# Shaping a nanobody against Protease I

Our target was Protease I from Sphingomonadaceae: MQTKVLIMASSGFEQDELFVPLERLRAAGCEVKLAAPSRDPIRATVLDDPGRWITPDLSIAEADAAEWDALLLPGGLINPDHLRTDAAAVALVRAFLKGDKAVGAICHGPWLLIEADGVRGRQVTGWRSIRTDLRNAGGMFSDGPVVRDGKLVTAVGPQDSAAFADALLAAAKESLTFPA

The starting nanobody, numbered sequentially along its chain, was: QVQLQESGGGLVQAGGSLRLSCTTSGFTDDNDFDSWFRQAPGEEREFVGEIKLRDGSTRYADSVKGRFTISRDNAKNTFYLQMNSLKTEDTAVYYCARLGVKRLLGFIFPKLSPWGQGTQVTVSS

The two are predicted to dock like this:
């Protein structure tokens, strides 16, 4: 069975935190699609600078968590800051968490986990500037670079994107094992 | 809010050329980009190319690189898409848009202007 991974992002995502996992997961044989606030193209940032464009496959409102094995949340600053105020985006994160799906968030992406109340009692990491946010939301912060707690995977920054993708895929594949 | 209007579409033979125009009005920020997008029937809108207002630097989608050129006439508040060596797969409705680059706390908020009606380009064999 092909592992199905949904990336959710808006404009202002950190370029490598979307494109490296996208390319790496596809090379590993996954079906990978992008959901955004609308079907209009979104644009990366590379730190402070504009980056590459990408056209989403669907809107966030069209996404159904039941159809996917994993949700991948890239960072950047503006992307998760925008999406954490989007009720449909937060509801989608909650749906993946409730469905015992793999969920990954990198850099500032864990802000979305905070909005979904998804870090309480969990081992997590993220960008250094959100450490206190994660702790205040009940998370147990670790330095990273990639932290896995069951099917929840978090990572620190763009340099960790490949390892982050690998860990998320490993977490997603656990739901494919059969009992003895 | 910036207002943009596309023009210059039409029917052209494969291998031919066409120039699209986009007239802009309203507030202009030198950090913004003037951009072209296109949408073929049954497909999503895709990026074609852009020009940065401050320095005139350009970027193009791989599918059009070397064949399409964007230029801007500041005096006329108009920018252009020169399309050369046209292929049947270039058939689409073409849209211009302004990418506003808002700065907040040193960070970039890229936001596109609303879509207009577009201009149809049809490339025949």
């Amino acid at each position: 069975m092909q592992t199905k991974v949904l990336i959710m992002a808006s404009s202002g995502f950190e370029q490598d935190e979307l494109f490296v996992p996208l390319e790496r997961l596809r090379a590993a044989g996954c079906e990978v699609k992008l959901a955004a606030p609308s079907r209009d193209p979104i644009r990366a940032t590379v730190l402070d600078d504009p980056g590459r464009w990408i056209t989403p496959d669907l809107s966030i409102a069209e996404a159904d968590a039941a159809e996917w094995d994993a949700l991948l949340l890239p960072g950047g600053l503006i992307n998760p800051d925008h999406l954490r105020t989007d009720a449909a985006a937060v509801a989608l994160v909650r749906a993946f968490l409730k469905g015992d799906k793999a969920v990954g968030a990198i850099c500032h992406g864990p802000w979305l986990l905070i909005e979904a109340d998804g870090v309480r009692g969990r081992q997590v990491t993220g960008w250094r500037s959100i450490r206190t946010d994660l702790r205040n939301a009940g998370g147990m912060f670790s330095d990273g670079p990639v932290v896995r707690d069951g099917k929840l995977v978090t990572a620190v920054g763009p340099q960790d994107s490949a390892a982050f993708a690998d860990a998320l895929l490993a977490a997603a594949k656990e739901s494919l094992t059969f009992p003895a | 809010q910036v207002q943009l209007q596309e023009s210059g579409g039409g029917l052209v033979q494969a291998g031919g050329s066409l120039r699209l125009s986009c007239t802009t009005s309203g507030f202009t920020d030198d950090n913004d980009f003037d951009s072209w997008f296109r949408q073929a029937p049954g497909e999503e809108r895709e990026f074609v190319g852009e020009i940065k207002l401050r320095d005139g630097s350009t970027r193009y989608a791989d599918s059009v690189k070397g064949r399409f050129t964007i230029s801007r006439d500041n005096a006329k508040n108009t920018f252009y898409l020169q399309m050369n060596s046209l292929k049947t797969e270039d058939t689409a409705v073409y849209y211009c848009a302004r990418l506003g680059v808002k700065r907040l706390l040193g960070f970039i908020f890229p936001k596109l202007s609303p879509w207009g009606q577009g201009t149809q380009v049809t490339v025949s064999s």

Every structure and binding outcome here was computed, not measured.

## CDR3 at the target's P50 strand and L77 helix

In round one, the swap was I108V, and the predicted interface was about as good as that of the incumbent, our best design so far. The binder's I108, in CDR3, had rested against target T45, D48, D49 and P50. Valine, one carbon shorter, only grazed target D48 and I78, so that packing seemed dispensable. We kept isoleucine.

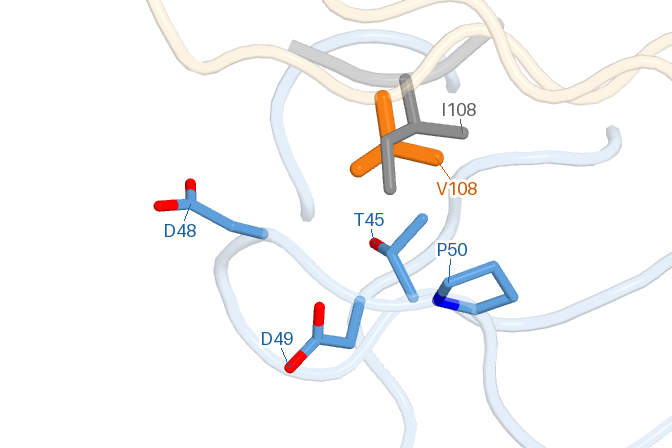
I108V beside target T45, D48, D49 and P50, with the old side chain gray, the new one orange and target residues blue. In every panel, a dashed line is a polar contact in that particular model; the text counts only contacts that most of the models share.

Next came F107Y, expected to bind about as well as the incumbent. Either ring lay against target L77, and binder P110 picked up target I78. The added hydroxyl apparently offered little, and phenylalanine stayed.

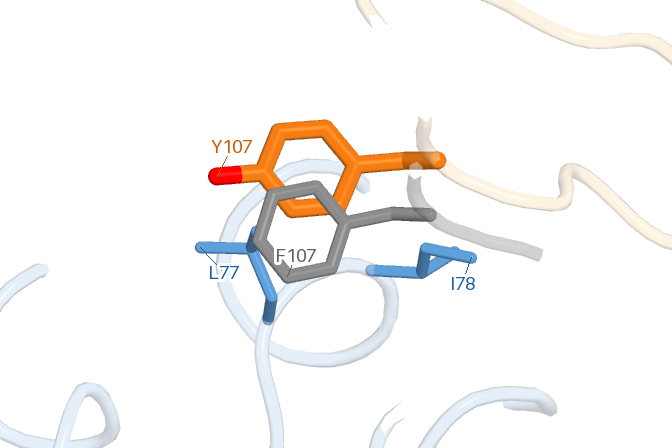
F107Y beside target L77 and I78.

Now, when it came to E50W in CDR2 with F107M, predicted binding got far worse. Binder E50 had formed a salt bridge with target R43, while F107 had leaned on target L77. The variant could not be placed reliably. Losing the charge pair was a plausible cause, but this round could not separate the swaps.

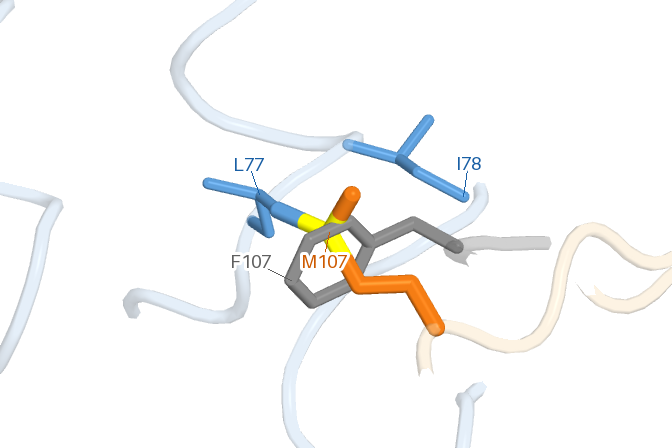
F107M beside target L77 and I78.

## Around the target's R43 and P50

Variant F33L, in CDR1, behaved in prediction much like the incumbent, which stayed. Phenylalanine had covered target P50, whereas leucine only brushed target R43, and binder I108 also let go of P50. A smaller hydrophobic residue seemed to suffice.

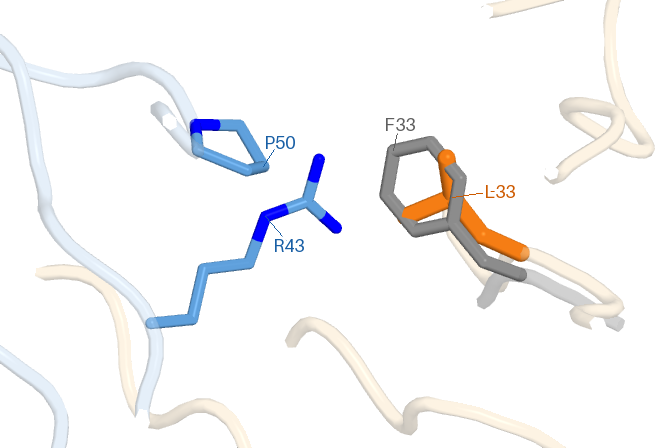
F33L beside target R43 and P50.

With E50K and L99W together, modelled binding worsened sharply. Binder E50 had paired with target R43, and L99, in CDR3, had nestled against target R43 and W53. No dependable pose emerged. Lysine might have repelled the arginine, or tryptophan might have crowded the site.

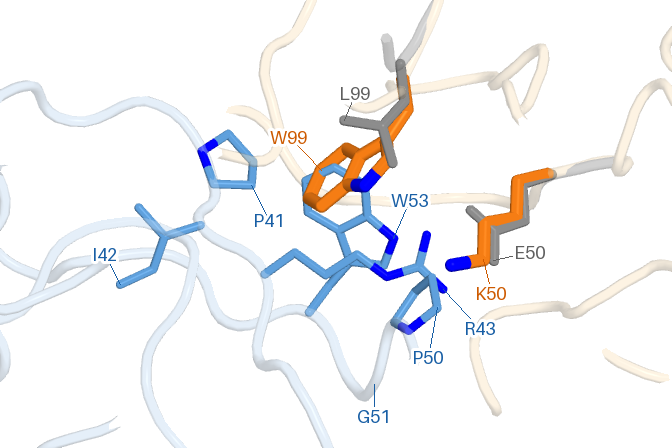
E50K and L99W laid onto the earlier pose, near target P41, R43, P50 and W53.

Round six took E50V alone, and its predicted interface was far worse than the incumbent's. Valine could not replace the salt bridge to target R43, and again the binder found no convincing placement. Here a single swap was enough, suggesting that this glutamate anchored the interface.

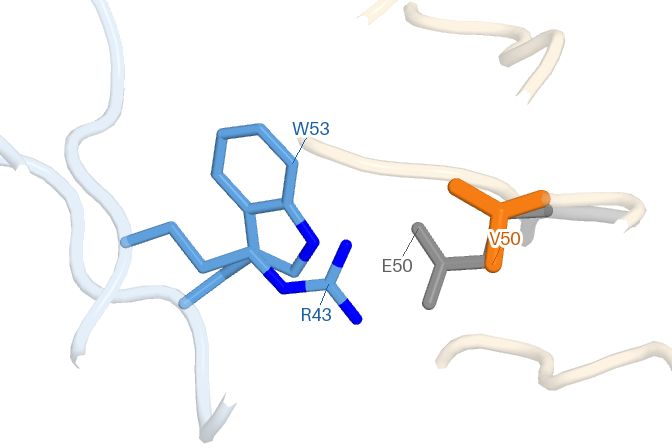
E50V beside target R43 and W53.

The variant pairing F33S with F107M was expected to bind far less tightly. It gave up the rings touching target P50 and L77, and its pose was uncertain. Small, polar serine may have stripped away useful hydrophobic cover, though neither swap was tried alone.

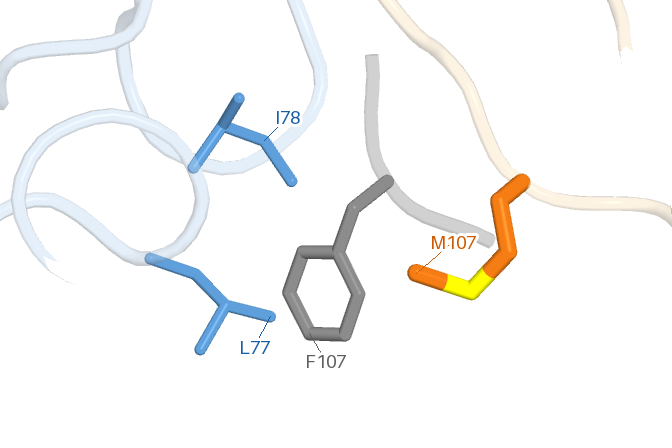
F107M laid onto the earlier pose, beside target L77 and I78.

## The target's H82 helix and W53 strand

When it came to I108L with F109W, predicted binding got better. Binder L108 held none of isoleucine's contacts steadily, while position 109 moved from target I78 to D81 and H82. Elsewhere, binder R59 gained a hydrogen bond to the target's P50 backbone, P110 met target I78, and F107 left target L77. The larger ring may have reached farther along the helix, but the credit belonged to the pair. Both swaps entered the new incumbent.

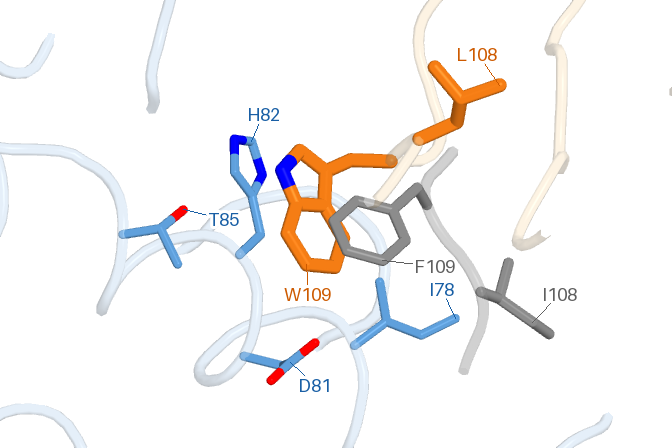
I108L and F109W near target I78, D81, H82 and T85, with the old binder laid onto the new pose.

Variant S35W behaved as a severely compromised binder in prediction. This CDR1 serine had only skimmed target W53, and with tryptophan no trustworthy pose remained. There was probably too little room for so large a ring.

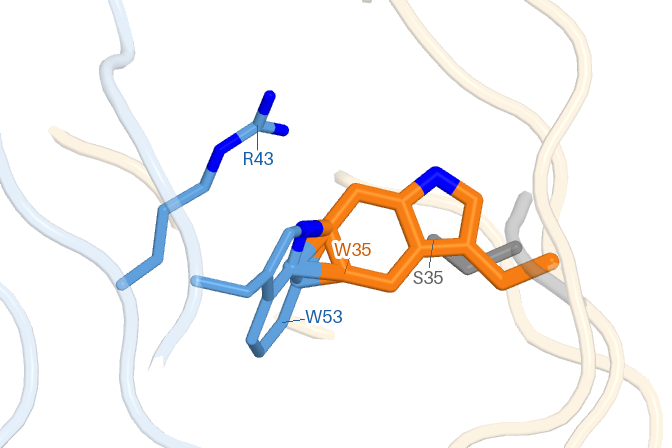
S35W beside target R43 and W53.

Modelled binding with R59Y, in CDR2, worsened. Arginine had hydrogen-bonded to the target's P50 backbone and lain against G51, while tyrosine scarcely reached target R52. A long, flexible hydrogen-bond donor seemed to suit that strand better than a rigid ring.

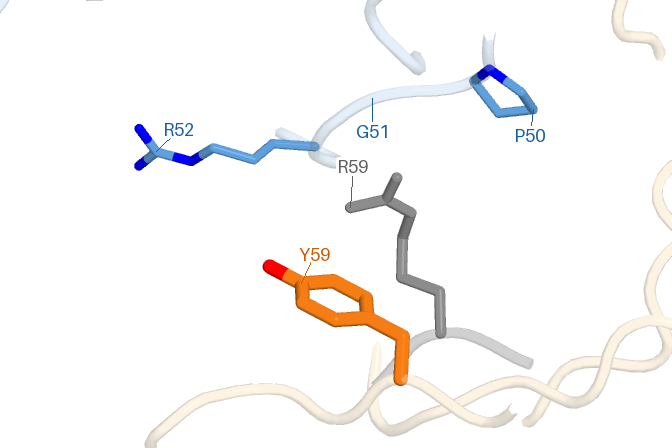
R59Y beside target P50, G51 and R52.

For R103K with W109F, both in CDR3, the predicted interface was worse than the incumbent's. Binder R103 had lacked a steady partner, and lysine just grazed target D48 and D49. Position 109 retreated from target D81 and H82 to I78, which binder P110 released. Binder F107 and L108 picked up target L77 and T45 respectively, and R59 shifted its backbone bond from target P50 to G51. This hinted that tryptophan mattered, although the accompanying lysine clouded the comparison.

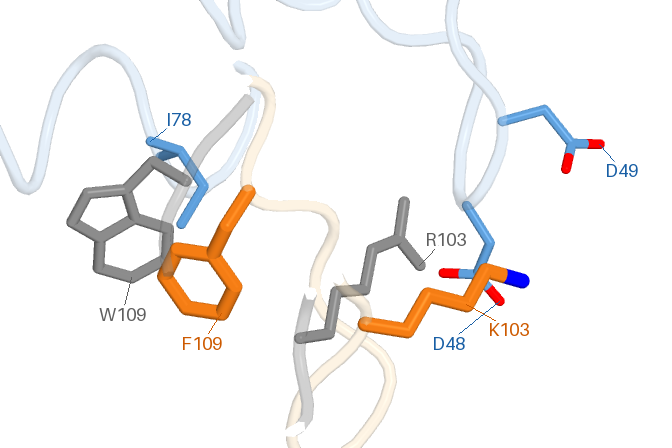
R103K and W109F near target D48, D49 and I78, with the old binder laid onto the new pose.

## The target's surface from R43 to P50

The P110F variant was expected to bind more tightly than the incumbent. In CDR3, proline had touched target S11 and I78, whereas phenylalanine settled against target R43, T45 and P50. Binder R103 gained a salt bridge to target D49 and a hydrogen bond to the D48 backbone. Binder R59 traded its earlier contacts for a bond to the target's G51 backbone, and L112 left target W53. The broad ring plausibly covered the nonpolar parts of its new neighbours, and removing proline may have let the loop adjust. We carried P110F forward.

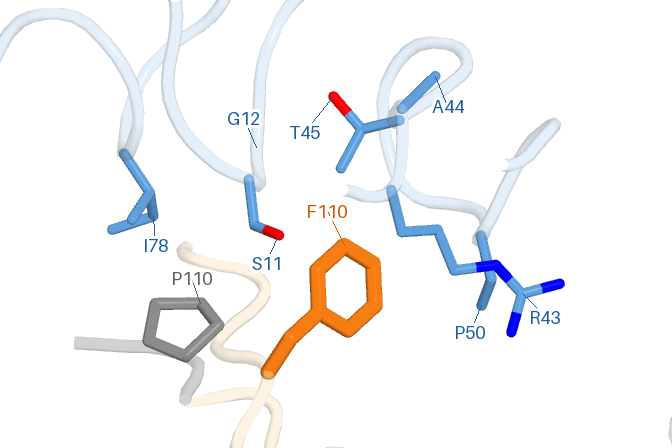
P110F among target S11, R43, T45, P50 and I78.

Now, with F33E, predicted binding got far worse. The binder's ring had pressed against target R43 and P50, and glutamate replaced that packing with a salt bridge to R43. Why was that a poor trade? Perhaps burying another acid near an arginine already served by binder E50 cost more than it returned. Since leucine had been tolerated earlier, hydrophobic character seemed to be what counted.

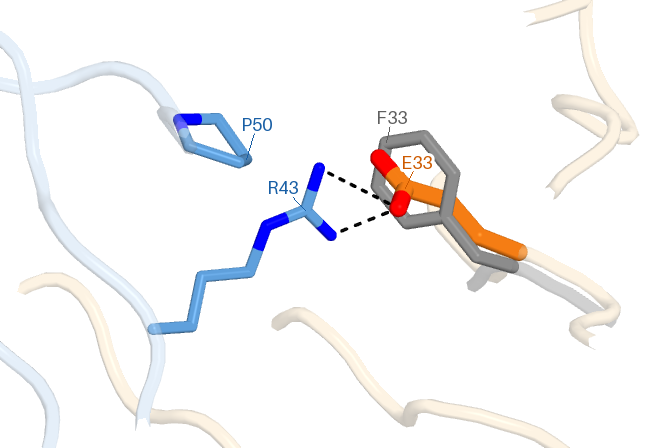
F33E beside target R43 and P50.

The variant combining R103Y and L108Y was modelled as a much weaker binder. Y103 lost arginine's bonds to target D48 and D49. Y108 exchanged leucine's packing against target T45, D49 and P50 for contact with D48, including a backbone hydrogen bond. Binder R59 regained packing against target G51, but F107 and W109 left target I78, and F110 left target R43. Either the lost charge or the added bulk could have unsettled the loop.

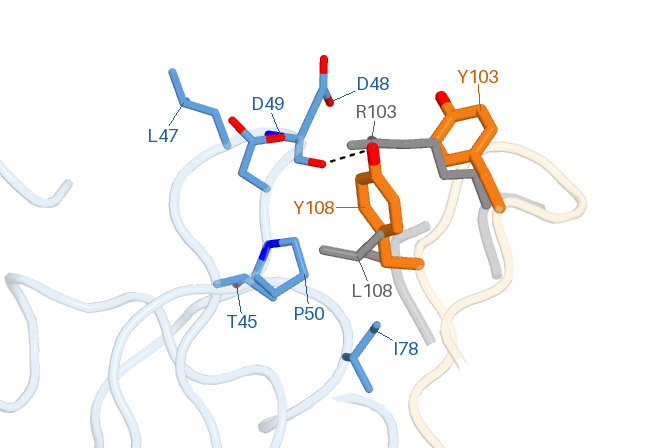
R103Y and L108Y near target T45, D48, D49, P50 and I78.

## Beside the target's L77 and I78

Predicted binding with F107L held. Leucine lay against target L77 and I78 just as phenylalanine had, suggesting that the ring was unnecessary. The incumbent stayed.

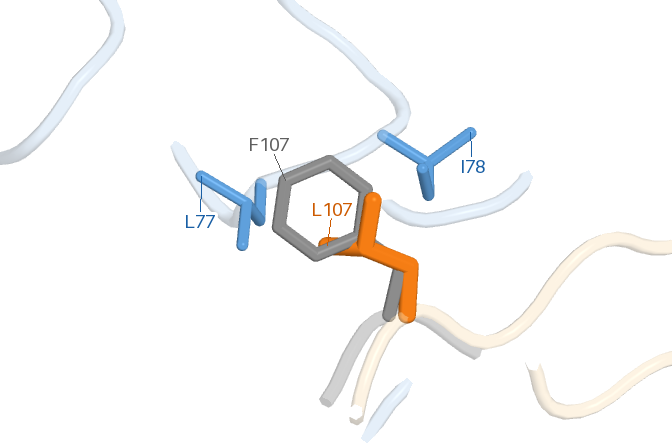
F107L beside target L77 and I78.

For F107G, the predicted interface was better than the incumbent's. Glycine kept only a glancing touch on target L77 and I78, and binder E50 lost a hydrogen bond to target W53. Those contacts did not explain the gain, though glycine's flexibility might have eased strain in CDR3. We kept the swap.

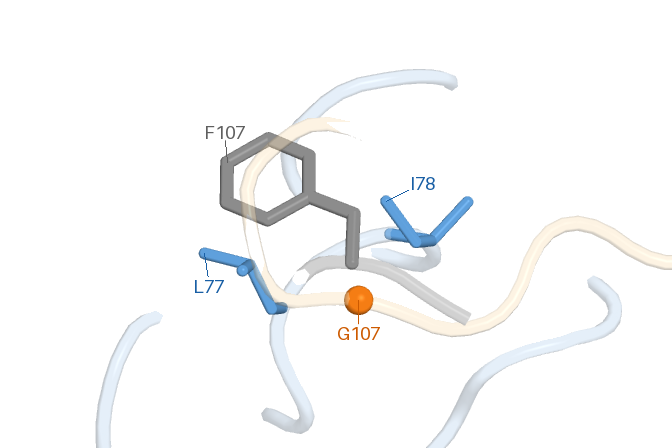
F107G beside target L77 and I78.

## The whole interface

The best design carried F107G, I108L, F109W and P110F. It was predicted to bind far better than the start, with a confidently modelled interface.

Its sequence was: QVQLQESGGGLVQAGGSLRLSCTTSGFTDDNDFDSWFRQAPGEEREFVGEIKLRDGSTRYADSVKGRFTISRDNAKNTFYLQMNSLKTEDTAVYYCARLGVKRLLGGLWFKLSPWGQGTQVTVSS

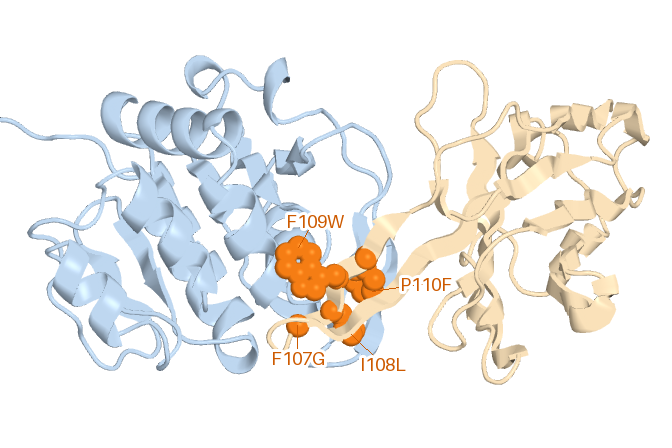
The final complex, with the target pale blue, the binder pale orange and side chains that differ from the start as orange spheres.

So what did this target want? The predictions favored an acid at binder position 50 to pair with target R43, with hydrophobic residues nearby at 33 and 99 and phenylalanine at 110. They favored arginine at 59 for the target's strand backbone. On the evidence of paired swaps, they also favored arginine at 103 facing target D48 and D49, an aliphatic residue at 108, and tryptophan at 109 against target H82. Position 107 needed no side chain.

The binder's framework, never varied, supplied the rest: F37 and F47 joined CDR3's L112 around target W53, E44 paired with target R39, and R45 and W115 held target D40.

The predictions argued against removing the binder's acid at 50, putting a bulky ring at 35, or trading hydrophobic cover at 33 for a charge, even one that made a salt bridge.